# Shaping a nanobody for an ester cyclase

The target is an ester cyclase from Solirubrobacterales. Its site is a largely helical, highly charged surface near the N-terminus, joined by a loop from later in the chain.

Target sequence: MSAPVHELLEAIGGRSRHRLGRITTPDVHWEDPLTAEPLVGAEALSDHLARFWAAFPDGRVERIGDVLTGGRHAAAPVLVRGTHTGETSAELPPTGKELAMHAILWCELDGSQPALVRRARAFFDPADAGRQLGVLPARGGVGERLLLMLQGFGLRSPRP

Starting nanobody: QVQLVQSGGGLVQAGGSLRLSCAASVRLSSIGLLGWYRQAPGKQRELVADILRSGRTYYADSGKGRFTISRDNAKNTVYLQMNRLKPEDTAVYYCHAELSEDPPKEAWGQGTQVTVSS

Here is the predicted structure of the unmutated complex.
């Protein structure tokens, strides 16, 4: 059951919408800390990933440990590296800083043969990534403490 | 820079079989996706089958159950075995490769005519 995780990592790293569509169910669900709601389908996932690769044109995804499997699930530890040389939005110019982001890619497989990815979730620390890029305050500083206090009071965007 | 050289094809009677070959100028292990497309007169080019570097295959409905895509890494060649051919399968068939580069680069074969007589 590890082959679909390897194929998913190759499709992500290769920036291939076509390969993503071959290894995922038509209604694949993707979540990560930057998604407000689950993304549905390979096209939504590909568009989401494309924004990241636009910001980090030299970006790479490397598996850095064994794939762990159990039942219809698999998880892989990965390292995402790149240099922030592309634009992410009109309000965030390229910082020129390097990113080294540890993540866990978790997948749920369907029952087909060969199995397809029906759900995937990436777990990483977006605040750490923001600090590496210089767009968030240093860890343990006054700015971080203030940010955590605001989040602790539920001052994030409202949920429906 | 990647070259795809096709062989096979030709005229075949309905119900017959043909095997198309496509030799790559680079190792197949460096190619993320290989496939076959076809284009009939007056129609758009359409996917027939593809195969990932991992060996995972996909078949369009038009050839599902009749066509088999395979690869031979030692010969740097991808094949399309076409069985139980129908006149509707008449088209120019093109080999296609998507390289594992960013953004992915594509290469196309020269095309080969397949004609299925009724």
């Amino acid at each position: 059951m590890s082959a679909p995780v390897h194929e998913l990592l190759e499709a992500i790293g290769g920036r291939s919408r076509h390969r993503l569509g071959r290894i995922t169910t038509p209604d694949v669900h993707w979540e990560d800390p930057l998604t407000a709601e689950p993304l549905v389908g390979a096209e939504a996932l590909s568009d989401h990933l494309a924004r990241f690769w636009a910001a980090f044109p030299d970006g790479r995804v490397e598996r850095i440990g064994d794939v762990l499997t159990g039942g219809r699930h698999a998880a892989a530890p990965v390292l995402v590296r790149g240099t922030h040389t592309g634009e992410t939005s009109a309000e965030l110019p390229p910082t020129g800083k390097e990113l080294a982001m540890h993540a866990i890619l978790w997948c749920e497989l369907d029952g087909s043969q060969p199995a397809l990815v029906r759900r995937a979730r990436a777990f990483f620390d977006p605040a750490d990534a923001g600090r590496q890029l210089g767009v968030l305050p240093a860890r343990g500083g006054v700015g971080e403490r203030l940010l955590l206090m605001l989040q602790g009071f539920g001052l994030r965007s409202p949920r429906p | 820079q990647v070259q795809l050289v096709q062989s096979g094809g030709g005229l075949v009677q309905a119900g017959g079989s043909l095997r198309l070959s496509c030799a790559a100028s680079v190792r197949l292990s460096s190619i993320g996706l290989l496939g076959w497309y076809r284009q009939a007169p007056g129609k758009q080019r359409e996917l027939v089958a593809d195969i990932l570097r991992s060996g995972r295959t996909y078949y369009a409905d038009s050839g599902k159950g009749r066509f088999t895509i395979s690869r031979d890494n030692a010969k740097n060649t991808v094949y399309l075995q076409m069985n139980r051919l129908k006149p509707e399968d008449t088209a120019v068939y093109y080999c296609h490769a998507e390289l594992s580069e960013d953004p992915p680069k594509e290469a196309w074969g020269q095309g080969t005519q397949v004609t299925v007589s009724s």

The target presents acidic E7 and E10 alongside R15, H18, R19 and R22. Numbering is sequential along each chain and follows no antibody scheme. All structures and effects are computed, by comparing predicted interfaces, and none is measured. Each variant is built on and compared with the best design so far, called the template.

## 1. L33V and Y58L

Binder L33, in CDR1, rests against target H18 and R19, and Y58, in CDR2, against target R22. What happens when both shrink?

Predicted affinity decreases sharply, and the template stays. No reliable binding pose emerges, and neither change can be blamed alone.

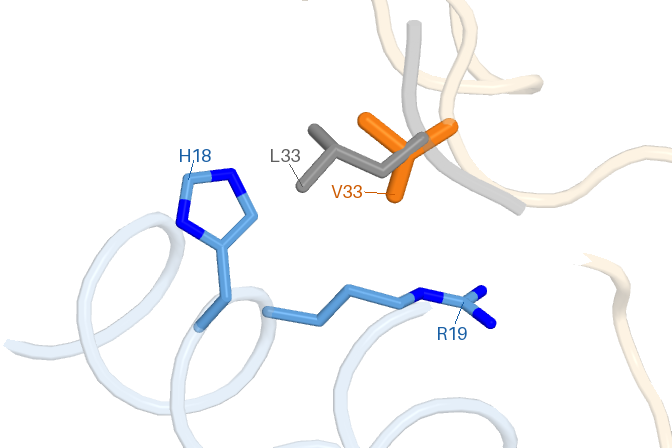
L33V beside target H18 and R19, with the old side chain gray, the new one orange and the target blue. Here and below, any dashes link polar atoms that lie close in one sampled model; the text counts only contacts that most of the models share.

## 2. L52Q and S54H

In CDR2, L52 touches target R19, while S54 hydrogen-bonds to target E7. How do glutamine and histidine fare?

The variant is predicted to bind far worse and is dropped. Its placement is uncertain, but glutamine may forfeit nonpolar contact, or histidine may crowd E7.

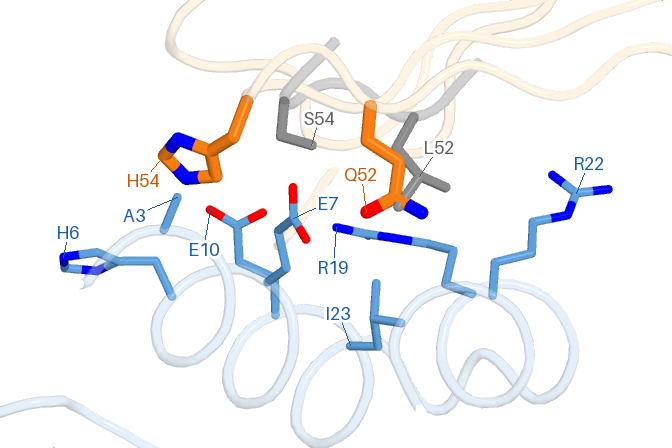
L52Q and S54H among target residues including E7, E10, R19 and R22.

## 3. L52N and P104A

L52 lies against target R19, whereas P104, in CDR3, only grazes target G14 and R15. What do asparagine and alanine do?

They are predicted to destabilize the complex greatly and are discarded. No dependable pose is found. Both polar replacements of L52 accompany large losses, suggesting a nonpolar preference, though neither is tested alone.

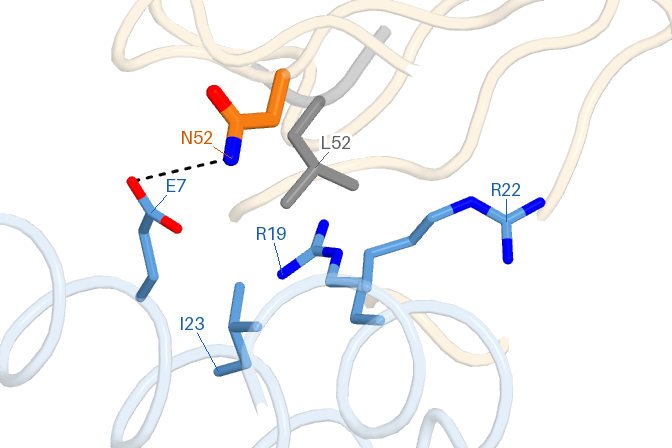
L52N with target E7, R19, R22 and I23.

## 4. G32S and L33V

In CDR1, G32 brushes target R19, and L33 meets target H18 and R19. What follows from this pairing?

The predicted effect is strongly negative, so the template is unchanged. The binder cannot be placed reliably. L33V, shared with variant 1, is the natural suspect, but its partners could also matter.

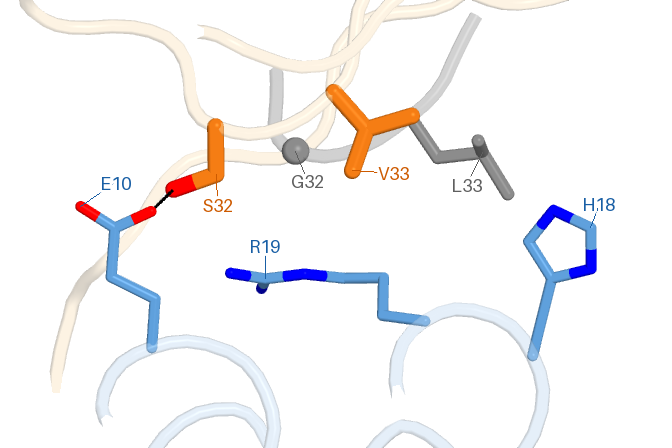
G32S and L33V near target E10, H18 and R19.

## 5. Y58F and P103G

Y58 leans on target R22, while P103, in CDR3, has no lasting target contact. What comes of removing the tyrosine hydroxyl and the proline ring?

Predicted affinity increases, and this becomes the template. F58 still meets R22, and G103 forms a backbone-to-backbone hydrogen bond with target G13. Binder L52 gains contact with R22 as D50 loses its packing there, and D102 loses its salt bridge to target R15. Glycine may let the loop settle closer, although the two contributions cannot be separated.

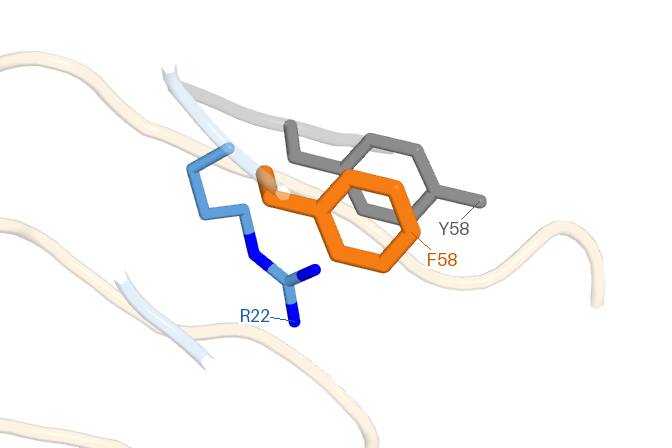
Y58F beside target R22.

## 6. L33W

In this template, L33 sits against target R19. How does a large aromatic ring compare?

It is predicted to impair binding severely and is not kept. No trustworthy pose results, plausibly because tryptophan is too bulky for this space.

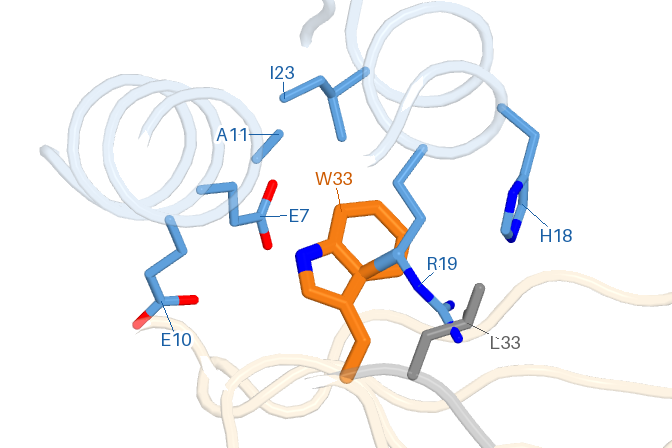
L33W amid target residues including E10, H18, R19 and I23.

## 7. L33P

What if the same leucine, next to target R19, becomes proline?

The variant is predicted to bind much worse, so leucine stays. The pose is again unresolved. Proline has less reach and constrains the backbone, either of which could disturb the fit.

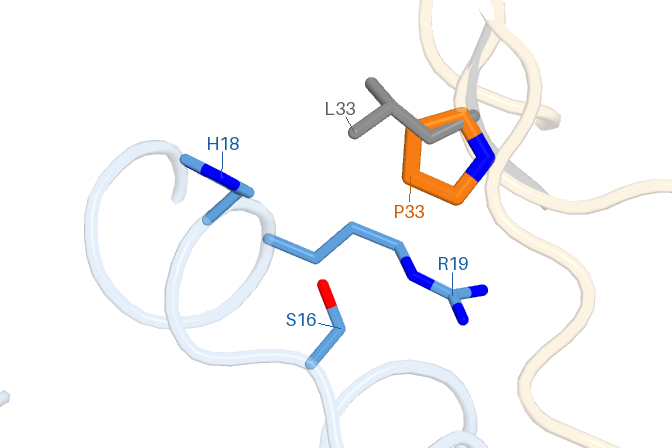
L33P, laid onto the earlier design's pose, with target S16, H18 and R19.

## 8. F58E and P104E

F58 touches target R22, and P104 now touches target R15. What does offering each arginine a glutamate do?

Predicted affinity decreases, and the template stands. E58 does form a salt bridge with R22, but E104 finds no steady partner. The binder also loses L52's contact with R22 and G103's bond to target G13. These losses may outweigh the new charge pair.

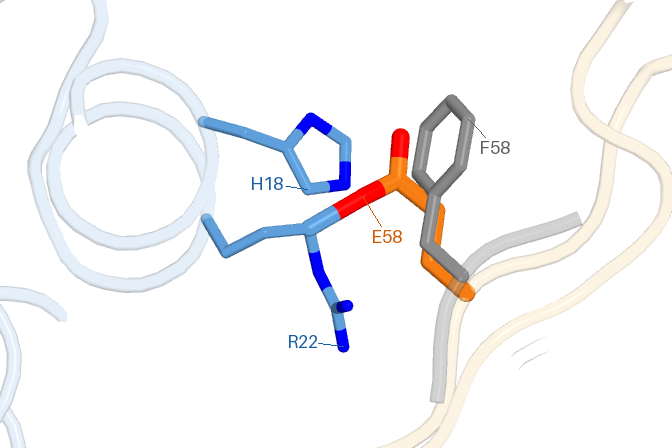
F58E with target H18 and R22.

## 9. L34M and S100R

L34, in CDR1, makes no persistent target contact, and S100, in CDR3, skims target G14 and R19. How do methionine and arginine compare?

They are predicted to stabilize the complex, and both are carried forward. R100 forms a salt bridge with target E10, and binder E98 gains a hydrogen bond to target H18. M34 still lacks a steady contact, making arginine the likelier contributor, though this pair cannot prove it.

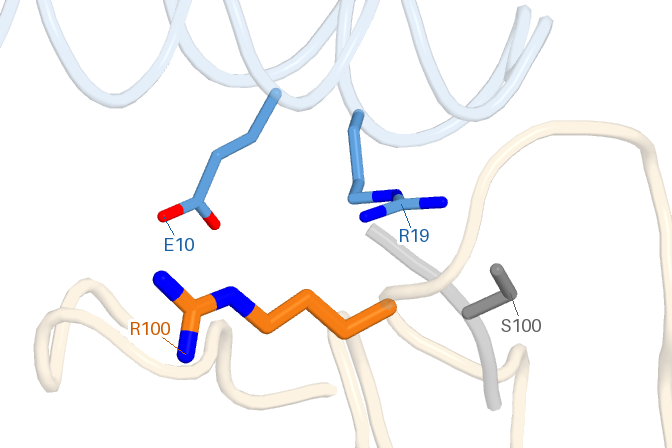
S100R with target E10 and R19, the old binder laid onto the new pose.

## 10. F58S and D102E

F58 rests on target R22, while D102, in CDR3, now touches target R60. What happens when the first shrinks and the second lengthens?

Predicted affinity is about unchanged, and the template is retained. S58 only grazes R22, E102 has no steady partner, and binder R56 loses its packing against R22. The contacts do not explain why this costs so little.

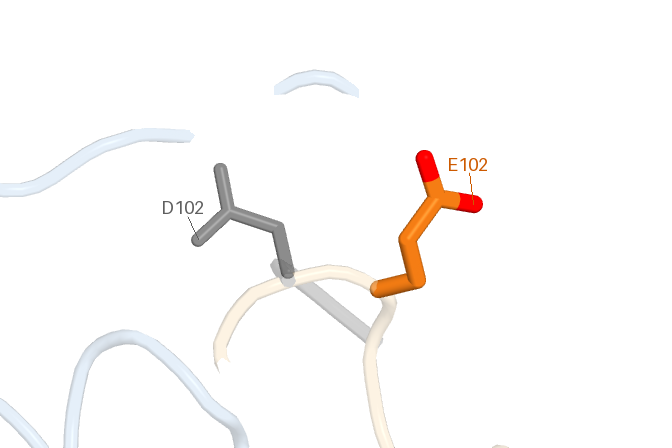
D102E, the old binder laid onto the new pose, with no target residue close enough to draw.

## 11. F58H

F58 still lies against target R22. What does a smaller, polar ring do here?

The predicted effect is positive, and H58 joins the template. It keeps the R22 contact, while binder E98 settles against target H18 and G103 bonds to the backbone of target G14. Histidine may suit these charged surroundings, but its own contacts offer no clear explanation.

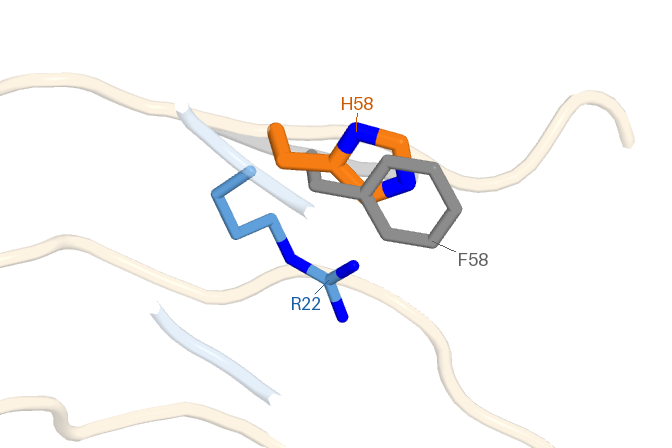
F58H beside target R22.

## 12. P104L

P104 contacts target R15. How does leucine fare in its place?

It is predicted to improve binding and is adopted. L104 maintains the R15 contact, and binder L33 regains contact with target H18. Leucine may fit the arginine's hydrocarbon stem better, or removing proline may relax the loop.

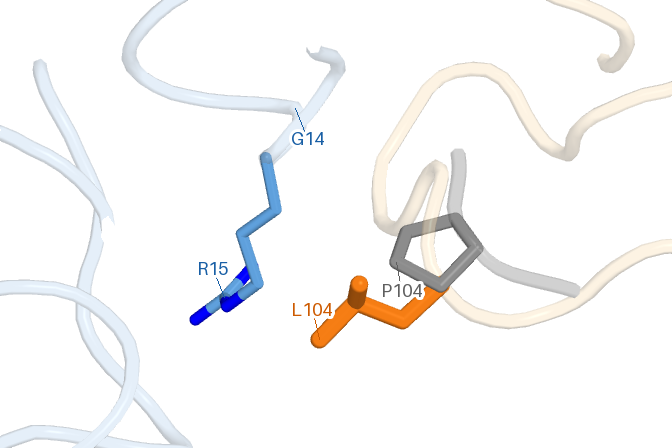
P104L with target G14 and R15.

## 13. R53G and D102P

R53, in CDR2, forms a salt bridge with target E10, while D102 now lightly touches target G14 and R15. What do glycine and proline bring?

The variant is predicted to bind worse and is set aside. P102 lies against R15, but G53 has no steady partner, and G103's backbone bond and E98's packing against target H18 disappear. The lost salt bridge is a plausible cause, as is proline reshaping CDR3.

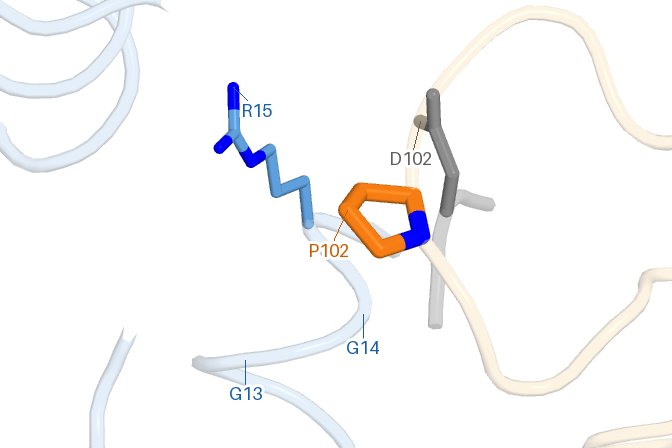
D102P near target G13, G14 and R15.

## 14. R100G

R100 pairs with target E10 through its side chain and bonds to target R19 through its backbone. What happens without the side chain?

Predicted affinity decreases steeply, so R100 remains. G100 preserves the backbone bond but loses the salt bridge, and binder R53 now sits near the like-charged R19. This suggests that R100's charge pairing matters, supporting the reading of variant 9.

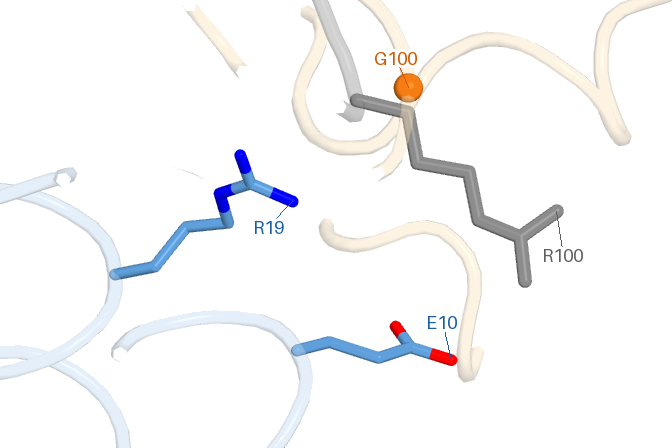
R100G with target E10 and R19.

## 15. R56H

R56, in CDR2, forms a salt bridge with target E7, touches target R22, I23 and P114, and bonds to the target's A115 backbone. How does histidine compare?

It is predicted to destabilize the complex, and arginine is kept. H56 touches P114 and bonds to the R22 backbone but loses the E7 bridge, while binder E98 and L99 lose their links to target R19. Histidine probably lacks the reach and charge to span this patch.

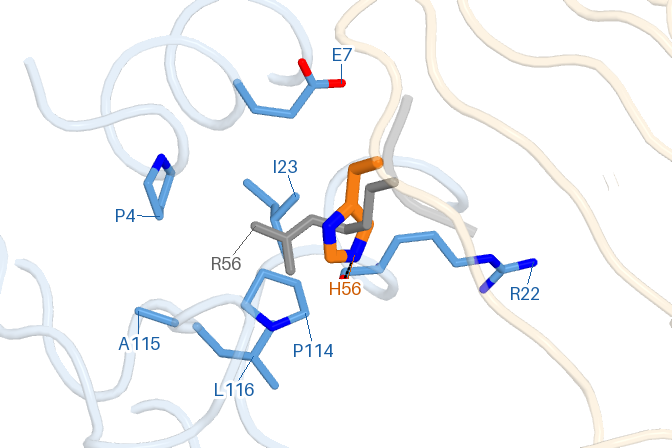
R56H among target residues including E7, R22, I23, P114 and A115.

## What this target wants

The best design is variant 12, carrying L34M, Y58H, S100R, P103G and P104L. It is predicted to bind far better than the start, with a confidently modelled interface.

Final sequence: QVQLVQSGGGLVQAGGSLRLSCAASVRLSSIGLMGWYRQAPGKQRELVADILRSGRTHYADSGKGRFTISRDNAKNTVYLQMNRLKPEDTAVYYCHAELREDGLKEAWGQGTQVTVSS

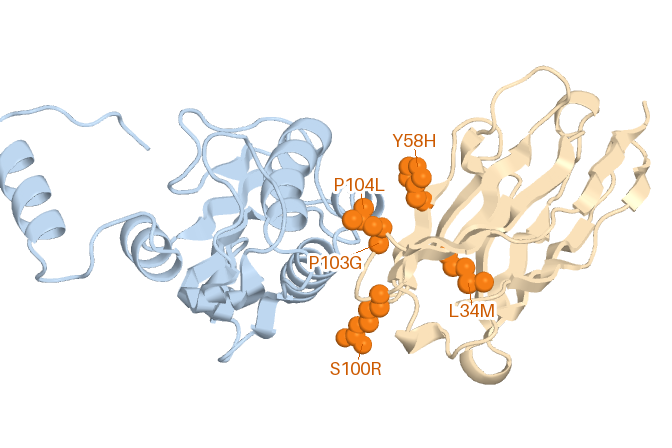
The final complex, target pale blue and binder pale orange, with side chains that differ from the start as orange spheres.

The predictions favor complementary charges: binder R53 and R100 at target E10, R56 at target E7, and acidic D50 and E98 at target R22 and R19, respectively. Small, polar S54 adds a hydrogen bond to E7.

They also favor leucines against the target's arginines, with L33 and L52 at R19 and L104 at R15. Glycine at binder position 103 accompanies a backbone bond to the target. Position 58 appears more tolerant, with histidine preferred to phenylalanine.

They argue against resizing L33 or replacing R56 or R100 and, less certainly, against making L52 polar or removing R53. Adding acids merely because arginines are nearby does not assure better predicted binding, since a new salt bridge can come with losses elsewhere.